The target was PTS sugar transporter subunit IIB from Collinsella aerofaciens: MAKKKVLFVCATGVATSTVVEEKVIEYCKERGIDADFDQRNVASIAQIGEDFDLIVSTCQVTSQVSTPIVNGLPILTGFGDAAVYAKIAEILTA

The starting design was a 94-residue minibinder: SNNRLYTKRQRRIMLKLLKKILKALKKWRKRRSKKNRKRVLKKFDKLLKKMKKLGVAGDFAYNQAEMLREVVKKGKDVELAVLAIVETVGQPNQ

Predicted starting complex, target first:
């Protein structure tokens, strides 16, 4: 069974997606979820988004891809983050 | 052509108000009083009202600003998440 792959994006590919990525990595570690993680700017989605099982974004995504996209802002704020983590776990353990 | 998510006028207006929010958040971070929190909420209200007048109510950035206002009402700092909105407002089309 191949490992799931997660792409973290923001408009610049730097500050806000890094914080979200760190928190998701910690969540996965605590629950024994094995996944590969990568970080790019949102413009990369058109080229590589289909190579991933999940995209977590802190900015608007207008690219058309089949890969599920979740909003990372609740993870960044800590409000409403439980539902986001549950969705992430669902995708990564399917 | 101008290949950006928002027009130059929209960006200028929204970024000015977002900068005022960041300044109010800095004051509230330094002194966590109800008065300083109320000032942050008023700046969010001004941003949201202006975004409605600009015709962008319901956009990703608008919905995120609404969510962050609620997070501030609950007493949490949102500086990093506001920076994500700043990035979205300046975002090129994908």
């Amino acid at each position: 069974m191949a490992k799931k792959k997660v792409l973290f994006v923001c408009a610049t590919g730097v500050a806000t997606s890094t914080v979200v990525e760190e928190k998701v990595i910690e969540y996965c570690k605590e629950r024994g979820i094995d996944a590969d993680f990568d970080q790019r700017n949102v413009a990369s989605i058109a080229q590589i988004g289909e190579d991933f099982d999940l995209i977590v974004s802190t900015c608007q995504v207008t690219s058309q891809v089949s890969t599920p996209i979740v909003n990372g802002l609740p993870i960044l704020t800590g409000f409403g983050d439980a539902a986001v983590y549950a969705k992430i776990a669902e995708i990564l353990t399917a | 052509s101008n290949n950006r998510l928002y027009t130059k006028r929209q960006r200028r207006i929204m970024l000015k108000l977002l900068k005022k929010i960041l300044k109010a958040l800095k004051k509230w971070r330094k002194r966590r009083s109800k008065k300083n929190r109320k000032r942050v909420l008023k700046k969010f209200d001004k941003l949201l009202k202006k975004m409605k007048k600009l015709g962008v109510a319901g956009d990703f950035a608008y919905n995120q600003a609404e969510m962050l206002r609620e997070v501030v009402k609950k007493g949490k700092d949102v500086e990093l998440a506001v920076l994500a909105i700043v990035e979205t407002v300046g975002q090129p089309n994908q």

The site on the target combined a largely polar set of loop residues (Ala11 to Gly13, Thr58 to Gln60, and Thr62) with strand residue Asn71 and a more hydrophobic surface. That surface comprised helical residues Thr16, Val19, Leu73, Pro74, Leu76 and Thr77, together with loop residues Gly78 and Phe79. All structures and binding effects here were computed, and experiments would be needed to confirm them. Each swap was made in the binder, on the best design so far, and was kept only if the design came out ahead.

The first design carried Leu5→Ile in the binder's N-terminal loop, where leucine lay against target Gln60. It came out behind the start in the prediction. Isoleucine found no stable partner, suggesting that side-chain shape mattered here beyond hydrophobicity.

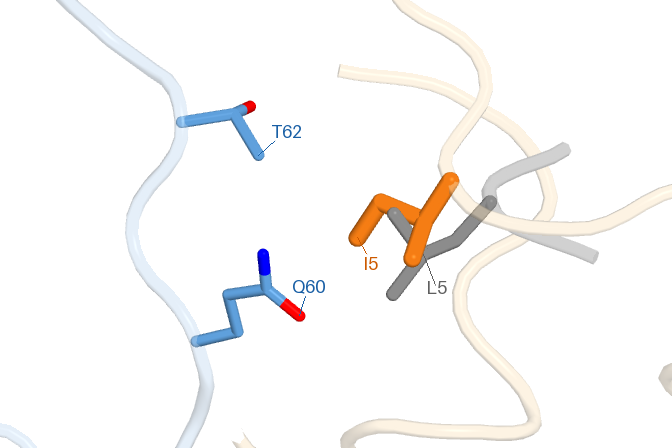
Leu5→Ile near target Gln60 and Thr62, with the old side chain in gray, the new one in orange and target residues in blue. Each close-up shows one of several predicted models, with close polar atoms joined by dashes; the text follows the consensus of the predictions, so the two can differ.

Leu5→His placed a polar ring at the same contact with target Gln60. The prediction put this design far behind. The binder could not be placed reliably, leaving no contacts to explain the loss.

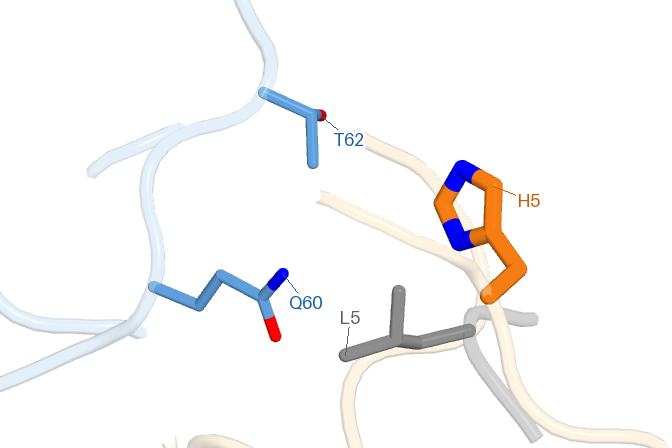
Leu5→His near target Gln60 and Thr62.

Phe60→Leu, in binder helix 3, removed a ring that spanned target Thr58, Cys59, Gln60 and Asn71. This design came out behind. Leucine reached only Gln60, and binder Gln64 lost its hydrogen bond to target Asn71. The smaller side chain probably covered too little of this surface.

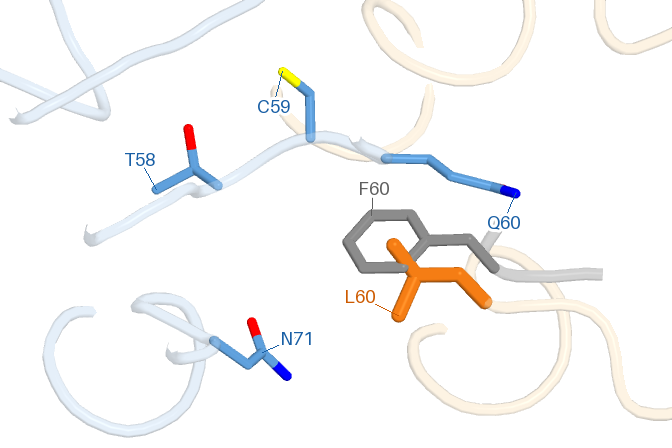
Phe60→Leu with target Thr58, Cys59, Gln60 and Asn71.

Leu80→Val, Ala84→Asp and Gln94→Val were made together. In binder helix 4, Leu80 had touched target Thr16, Val19 and Leu76, and Ala84 had touched Thr16; the binder's terminal Gln94 had hydrogen-bonded to the backbone of target Ser63. The combination fell far behind, with no dependable binding arrangement. Burying a charge at position 84 may have been costly, but no single swap could be blamed.

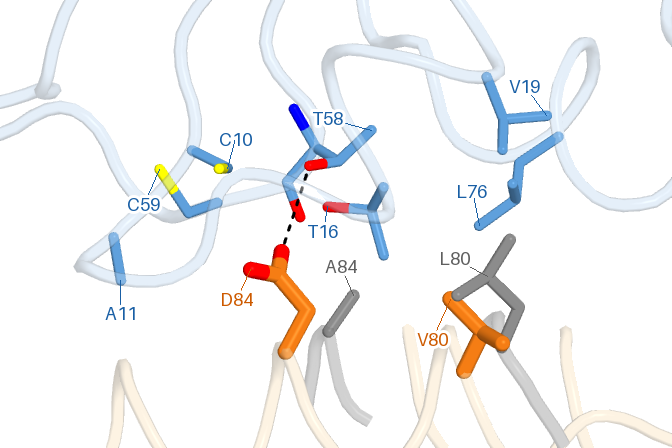
Ala84→Asp and Leu80→Val among target residues including Thr16, Val19 and Leu76.

Val71→Ile enlarged a helix 3 side chain resting on target Thr77 and Phe79. The prediction was about level with the start, so valine stayed. Isoleucine met the same partners, apparently gaining little from its extra carbon, while the bond from binder Gln64 to target Asn71 disappeared.

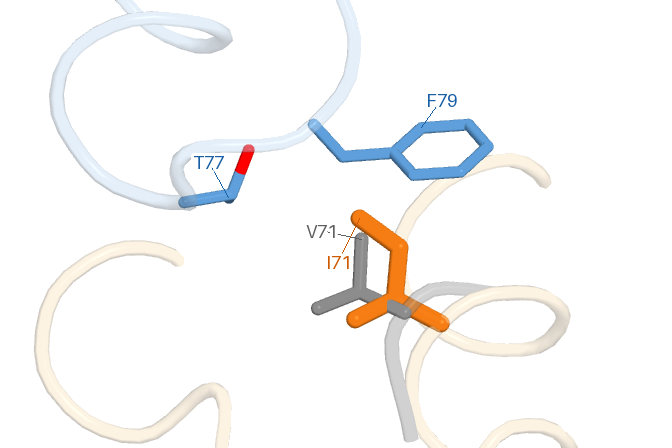
Val71→Ile beside target Thr77 and Phe79.

Leu5→Phe introduced a large aromatic group where leucine had met target Gln60. The design finished behind. The ring made no lasting contact, and binder Gln64 again lost its bond to target Asn71. Added bulk seemed a poor substitute for leucine's fit.

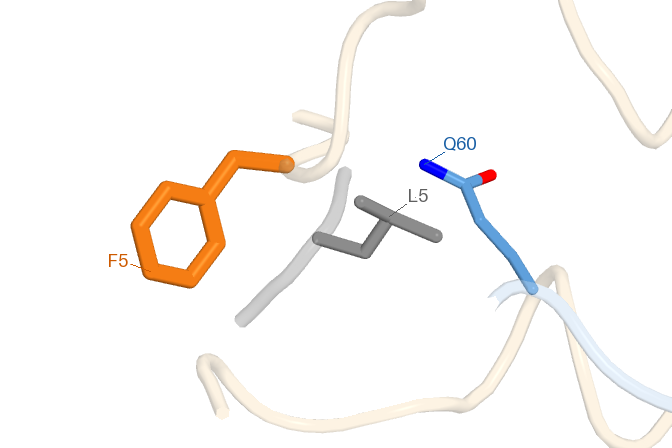
Leu5→Phe near target Gln60.

Gln64→Leu replaced a helix 3 residue that hydrogen-bonded to target Asn71 and leaned on Leu73. It came out behind in the prediction. Leucine still touched Leu73 but could not form the hydrogen bond, a likely cause of the decline. Binder Leu5 and Met67 also lost contact with target Gln60 and Leu73, respectively.

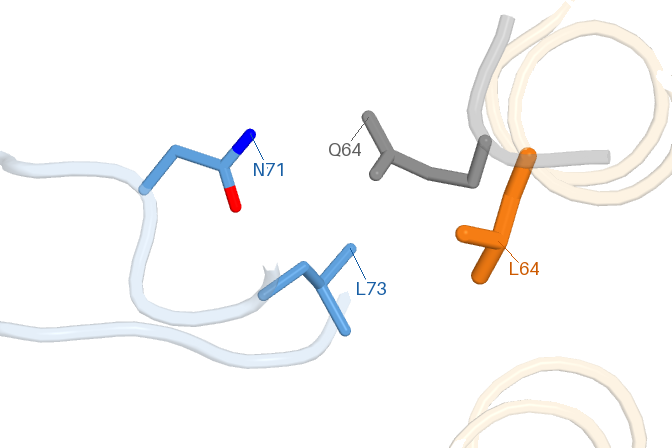
Gln64→Leu with target Asn71 and Leu73.

Phe60→Trp enlarged the ring lying across target Thr58, Cys59, Gln60 and Asn71. This design came out ahead and became the best design so far. Tryptophan kept the contacts from Thr58 to Gln60 and reached Leu73 instead of Asn71, while binder Ala84 gained contact with target Thr58. The broader indole probably helped by bridging the loop and the hydrophobic surface.

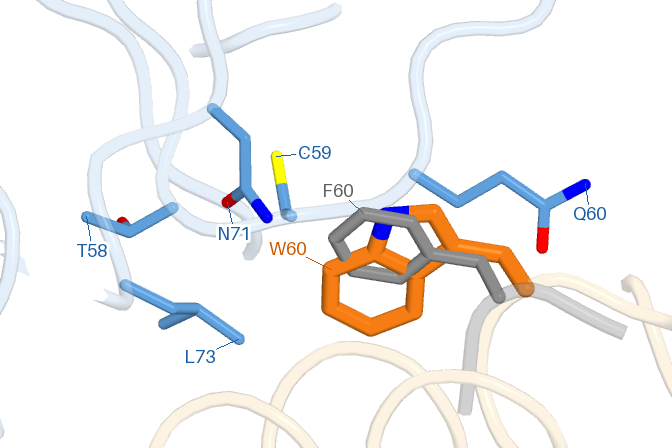
Phe60→Trp with target Thr58, Cys59, Gln60, Asn71 and Leu73.

With Trp60 in place, Val71→Gln changed a binder residue that now rested on target Phe79. The result lay far behind in the prediction. Glutamine touched Phe79 and hydrogen-bonded to target Thr77, but binder Met67 parted from target Leu73. The new bond perhaps could not repay the cost of fitting a long polar group into a tight, nonpolar space.

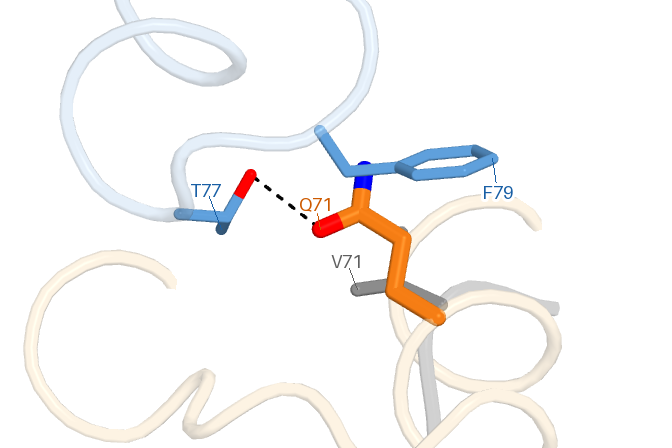
Val71→Gln beside target Thr77 and Phe79.

Leu80→Asn put an amide where leucine contacted target Leu76. The design came out behind. Asparagine only grazed target Thr16 and Leu76, consistent with a loss of useful hydrophobic packing.

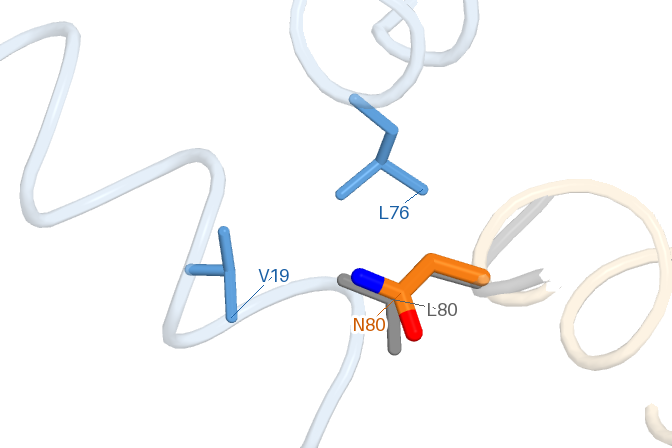
Leu80→Asn near target Val19 and Leu76.

Tyr6→Ser shortened a binder loop residue that just brushed target Gln60. The prediction hardly moved, and the swap was not kept. Serine had no persistent partner, suggesting that the ring had contributed little. Elsewhere, binder Gln91 shifted from target Ala11 to Thr12, and binder Trp60 lost target Thr58.

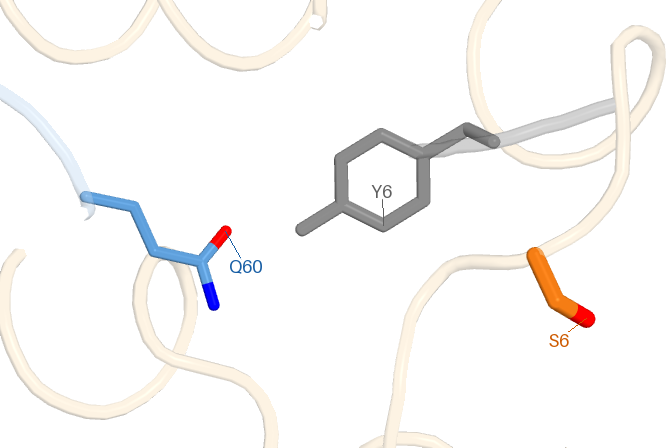
Tyr6→Ser near target Gln60.

Trp60→His put a smaller, more polar ring where the indole covered target Thr58, Cys59, Gln60 and Leu73. It came out far behind. Histidine retained only Cys59 and Gln60; binder Gln64 also lost its bond to target Asn71, and binder Ala84 its contact with target Thr58. Aromatic character alone appeared insufficient without a broad nonpolar face.

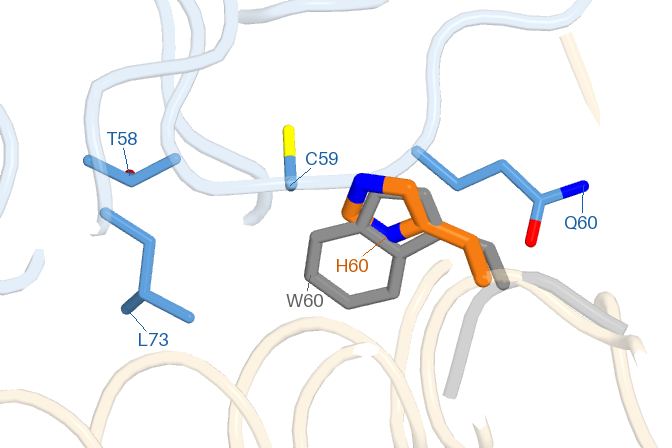
Trp60→His with target Thr58, Cys59, Gln60 and Leu73.

Leu5→Val trimmed a side chain that by now only skimmed target Gln60 and Thr62. The prediction placed this design behind. Valine held no contact, and binder Gln94 lost target Val42 and Thr62, although binder Gln91 gained a hydrogen bond to the backbone of target Ala11. Leucine may have helped indirectly, by positioning the binder's ends.

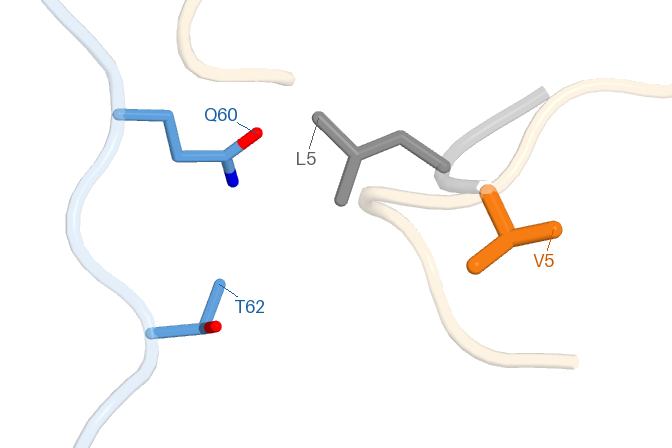
Leu5→Val near target Gln60 and Thr62.

Gln64→Asn, Lys74→Ala and Thr88→Asp were combined in one design. On the target, the glutamine had engaged Asn71 and Leu73, the lysine Phe79, and the threonine Gln60. The design came out ahead, and all three swaps were carried forward. Binder Asn64 and Ala74 preserved their predecessors' contacts, including the hydrogen bond to Asn71. Asp88, in binder helix 4, touched target Cys59 and hydrogen-bonded to the Gln60 backbone, while binder Met67 moved from target Leu73 to Pro74. A carboxylate is a good partner for a backbone NH, which may have helped, but the swaps were not tested separately.

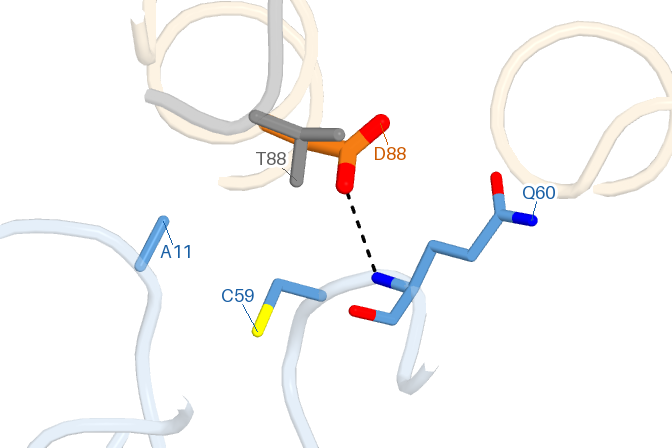
Thr88→Asp with target Ala11, Cys59 and Gln60.

Val71→Ala reduced the side chain then touching target Thr77 and Phe79. The prediction put it ahead, making it the best design so far. Alanine touched only Phe79, but binder Met67, Glu70 and Lys76 gained contacts with target Leu73, Phe79 and Gly78, respectively. A smaller residue probably let this end of helix 3 settle closer, which neither isoleucine nor glutamine would have allowed.

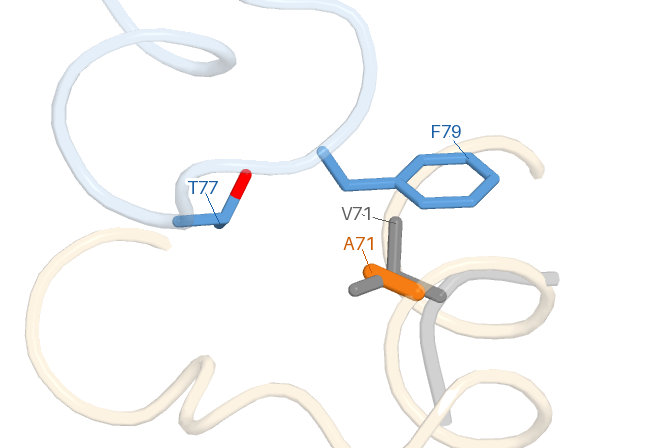
Val71→Ala beside target Thr77 and Phe79.

Gln91→Ser altered a residue in the binder's C-terminal loop that lightly touched target Thr12. The two designs were roughly tied, and glutamine was retained. Serine grazed target Ala11 and Thr12, and binder Leu80 regained target Leu76. Position 91 seemed peripheral with either side chain.

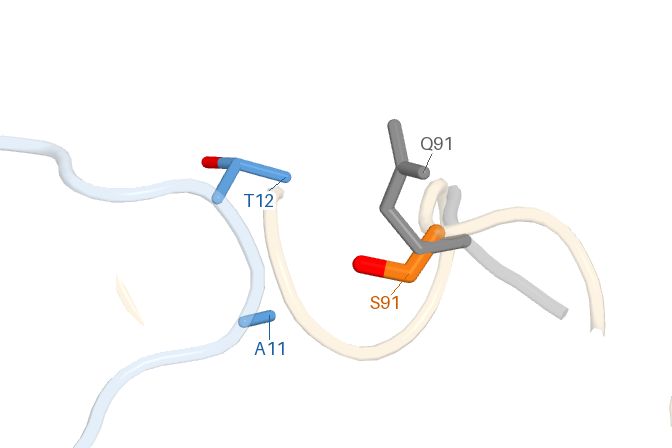
Gln91→Ser near target Ala11 and Thr12.

Trp60→Glu exchanged the ring over target Thr58, Cys59, Gln60 and Leu73 for a flexible acid. This design came out behind. Glutamate reached only Gln60, and a new contact between binder Asp88 and that target residue apparently did not make up for the lost coverage.

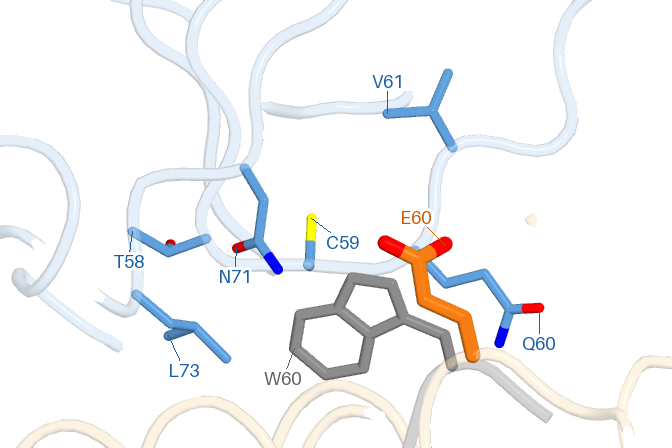
Trp60→Glu among target residues including Thr58, Cys59, Gln60 and Leu73.

Ala74→Ser added a hydroxyl to a side chain lying against target Phe79. The prediction was essentially unchanged, so alanine remained. Serine made the same contact, as lysine had earlier, suggesting a tolerant position.

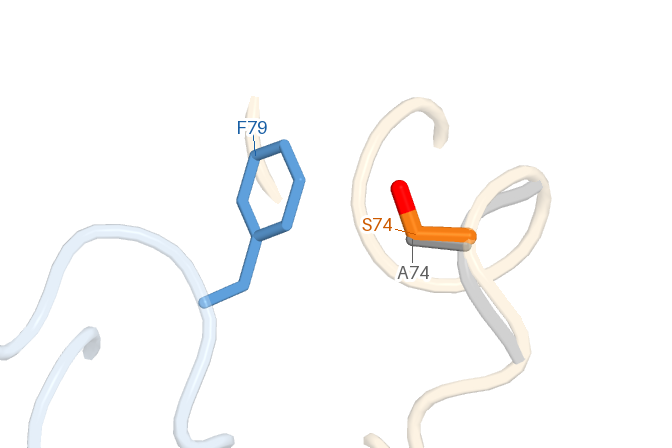
Ala74→Ser beside target Phe79.

Arg4→Lys exchanged one basic residue for another at a binder loop position touching target Gln60. The design came out about even and was not adopted. Lysine maintained the contact, and binder Asn2 picked up target Thr62. Either long, positively charged side chain appeared adequate.

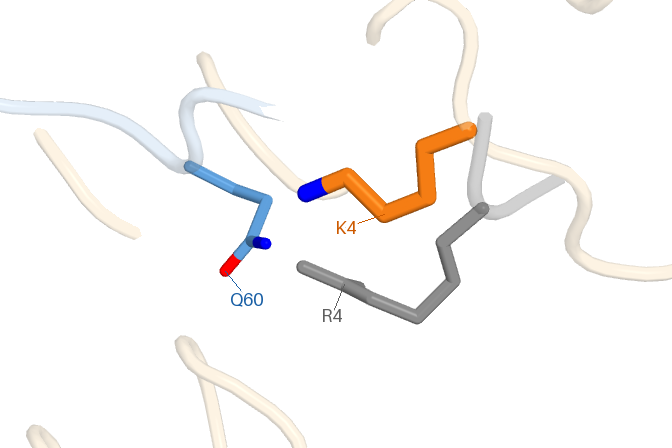
Arg4→Lys near target Gln60.

The best design overall carried Phe60→Trp, Gln64→Asn, Val71→Ala, Lys74→Ala and Thr88→Asp. It came out far ahead of the start in the prediction, with a confidently modelled interface.

Its sequence was: SNNRLYTKRQRRIMLKLLKKILKALKKWRKRRSKKNRKRVLKKFDKLLKKMKKLGVAGDWAYNNAEMLREAVKAGKDVELAVLAIVEDVGQPNQ

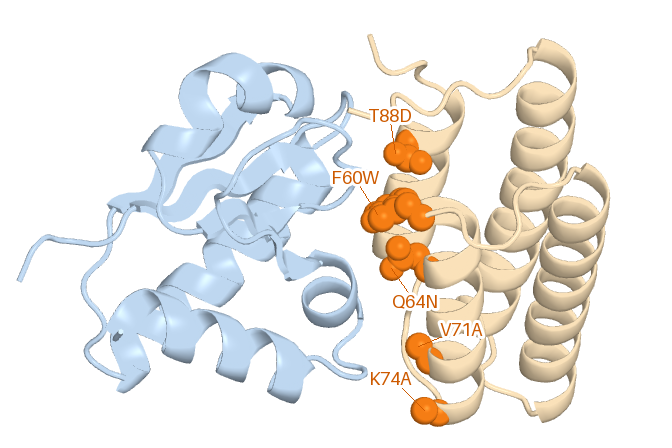
The final complex, with the target in pale blue, the binder in pale orange and side chains that differ from the start as orange spheres.

The predictions favored an interface carried by binder helices 3 and 4. Position 60 did best with a broad aromatic side chain, tryptophan, covering target Thr58 to Gln60 and Leu73. Position 71 did best with a small nonpolar one, alanine, against target Phe79. Between them, the preferred binder had an amide at 64 to hydrogen-bond with target Asn71, and Met67 against target Leu73 and Pro74. In helix 4, it kept hydrophobic Leu80 by target Val19 and small Ala84 by target Thr16, with Asp88 bonded to the target Gln60 backbone, although positions 84 and 88 were varied only in combinations. Leucine was preferred at binder position 5 despite its light contacts, whereas positions 4, 6, 74 and 91 tolerated the single swaps tried. The predictions argued against smaller or polar residues at 60, a long polar residue at 71, a polar replacement at 80, and giving up the hydrogen-bonding group at 64.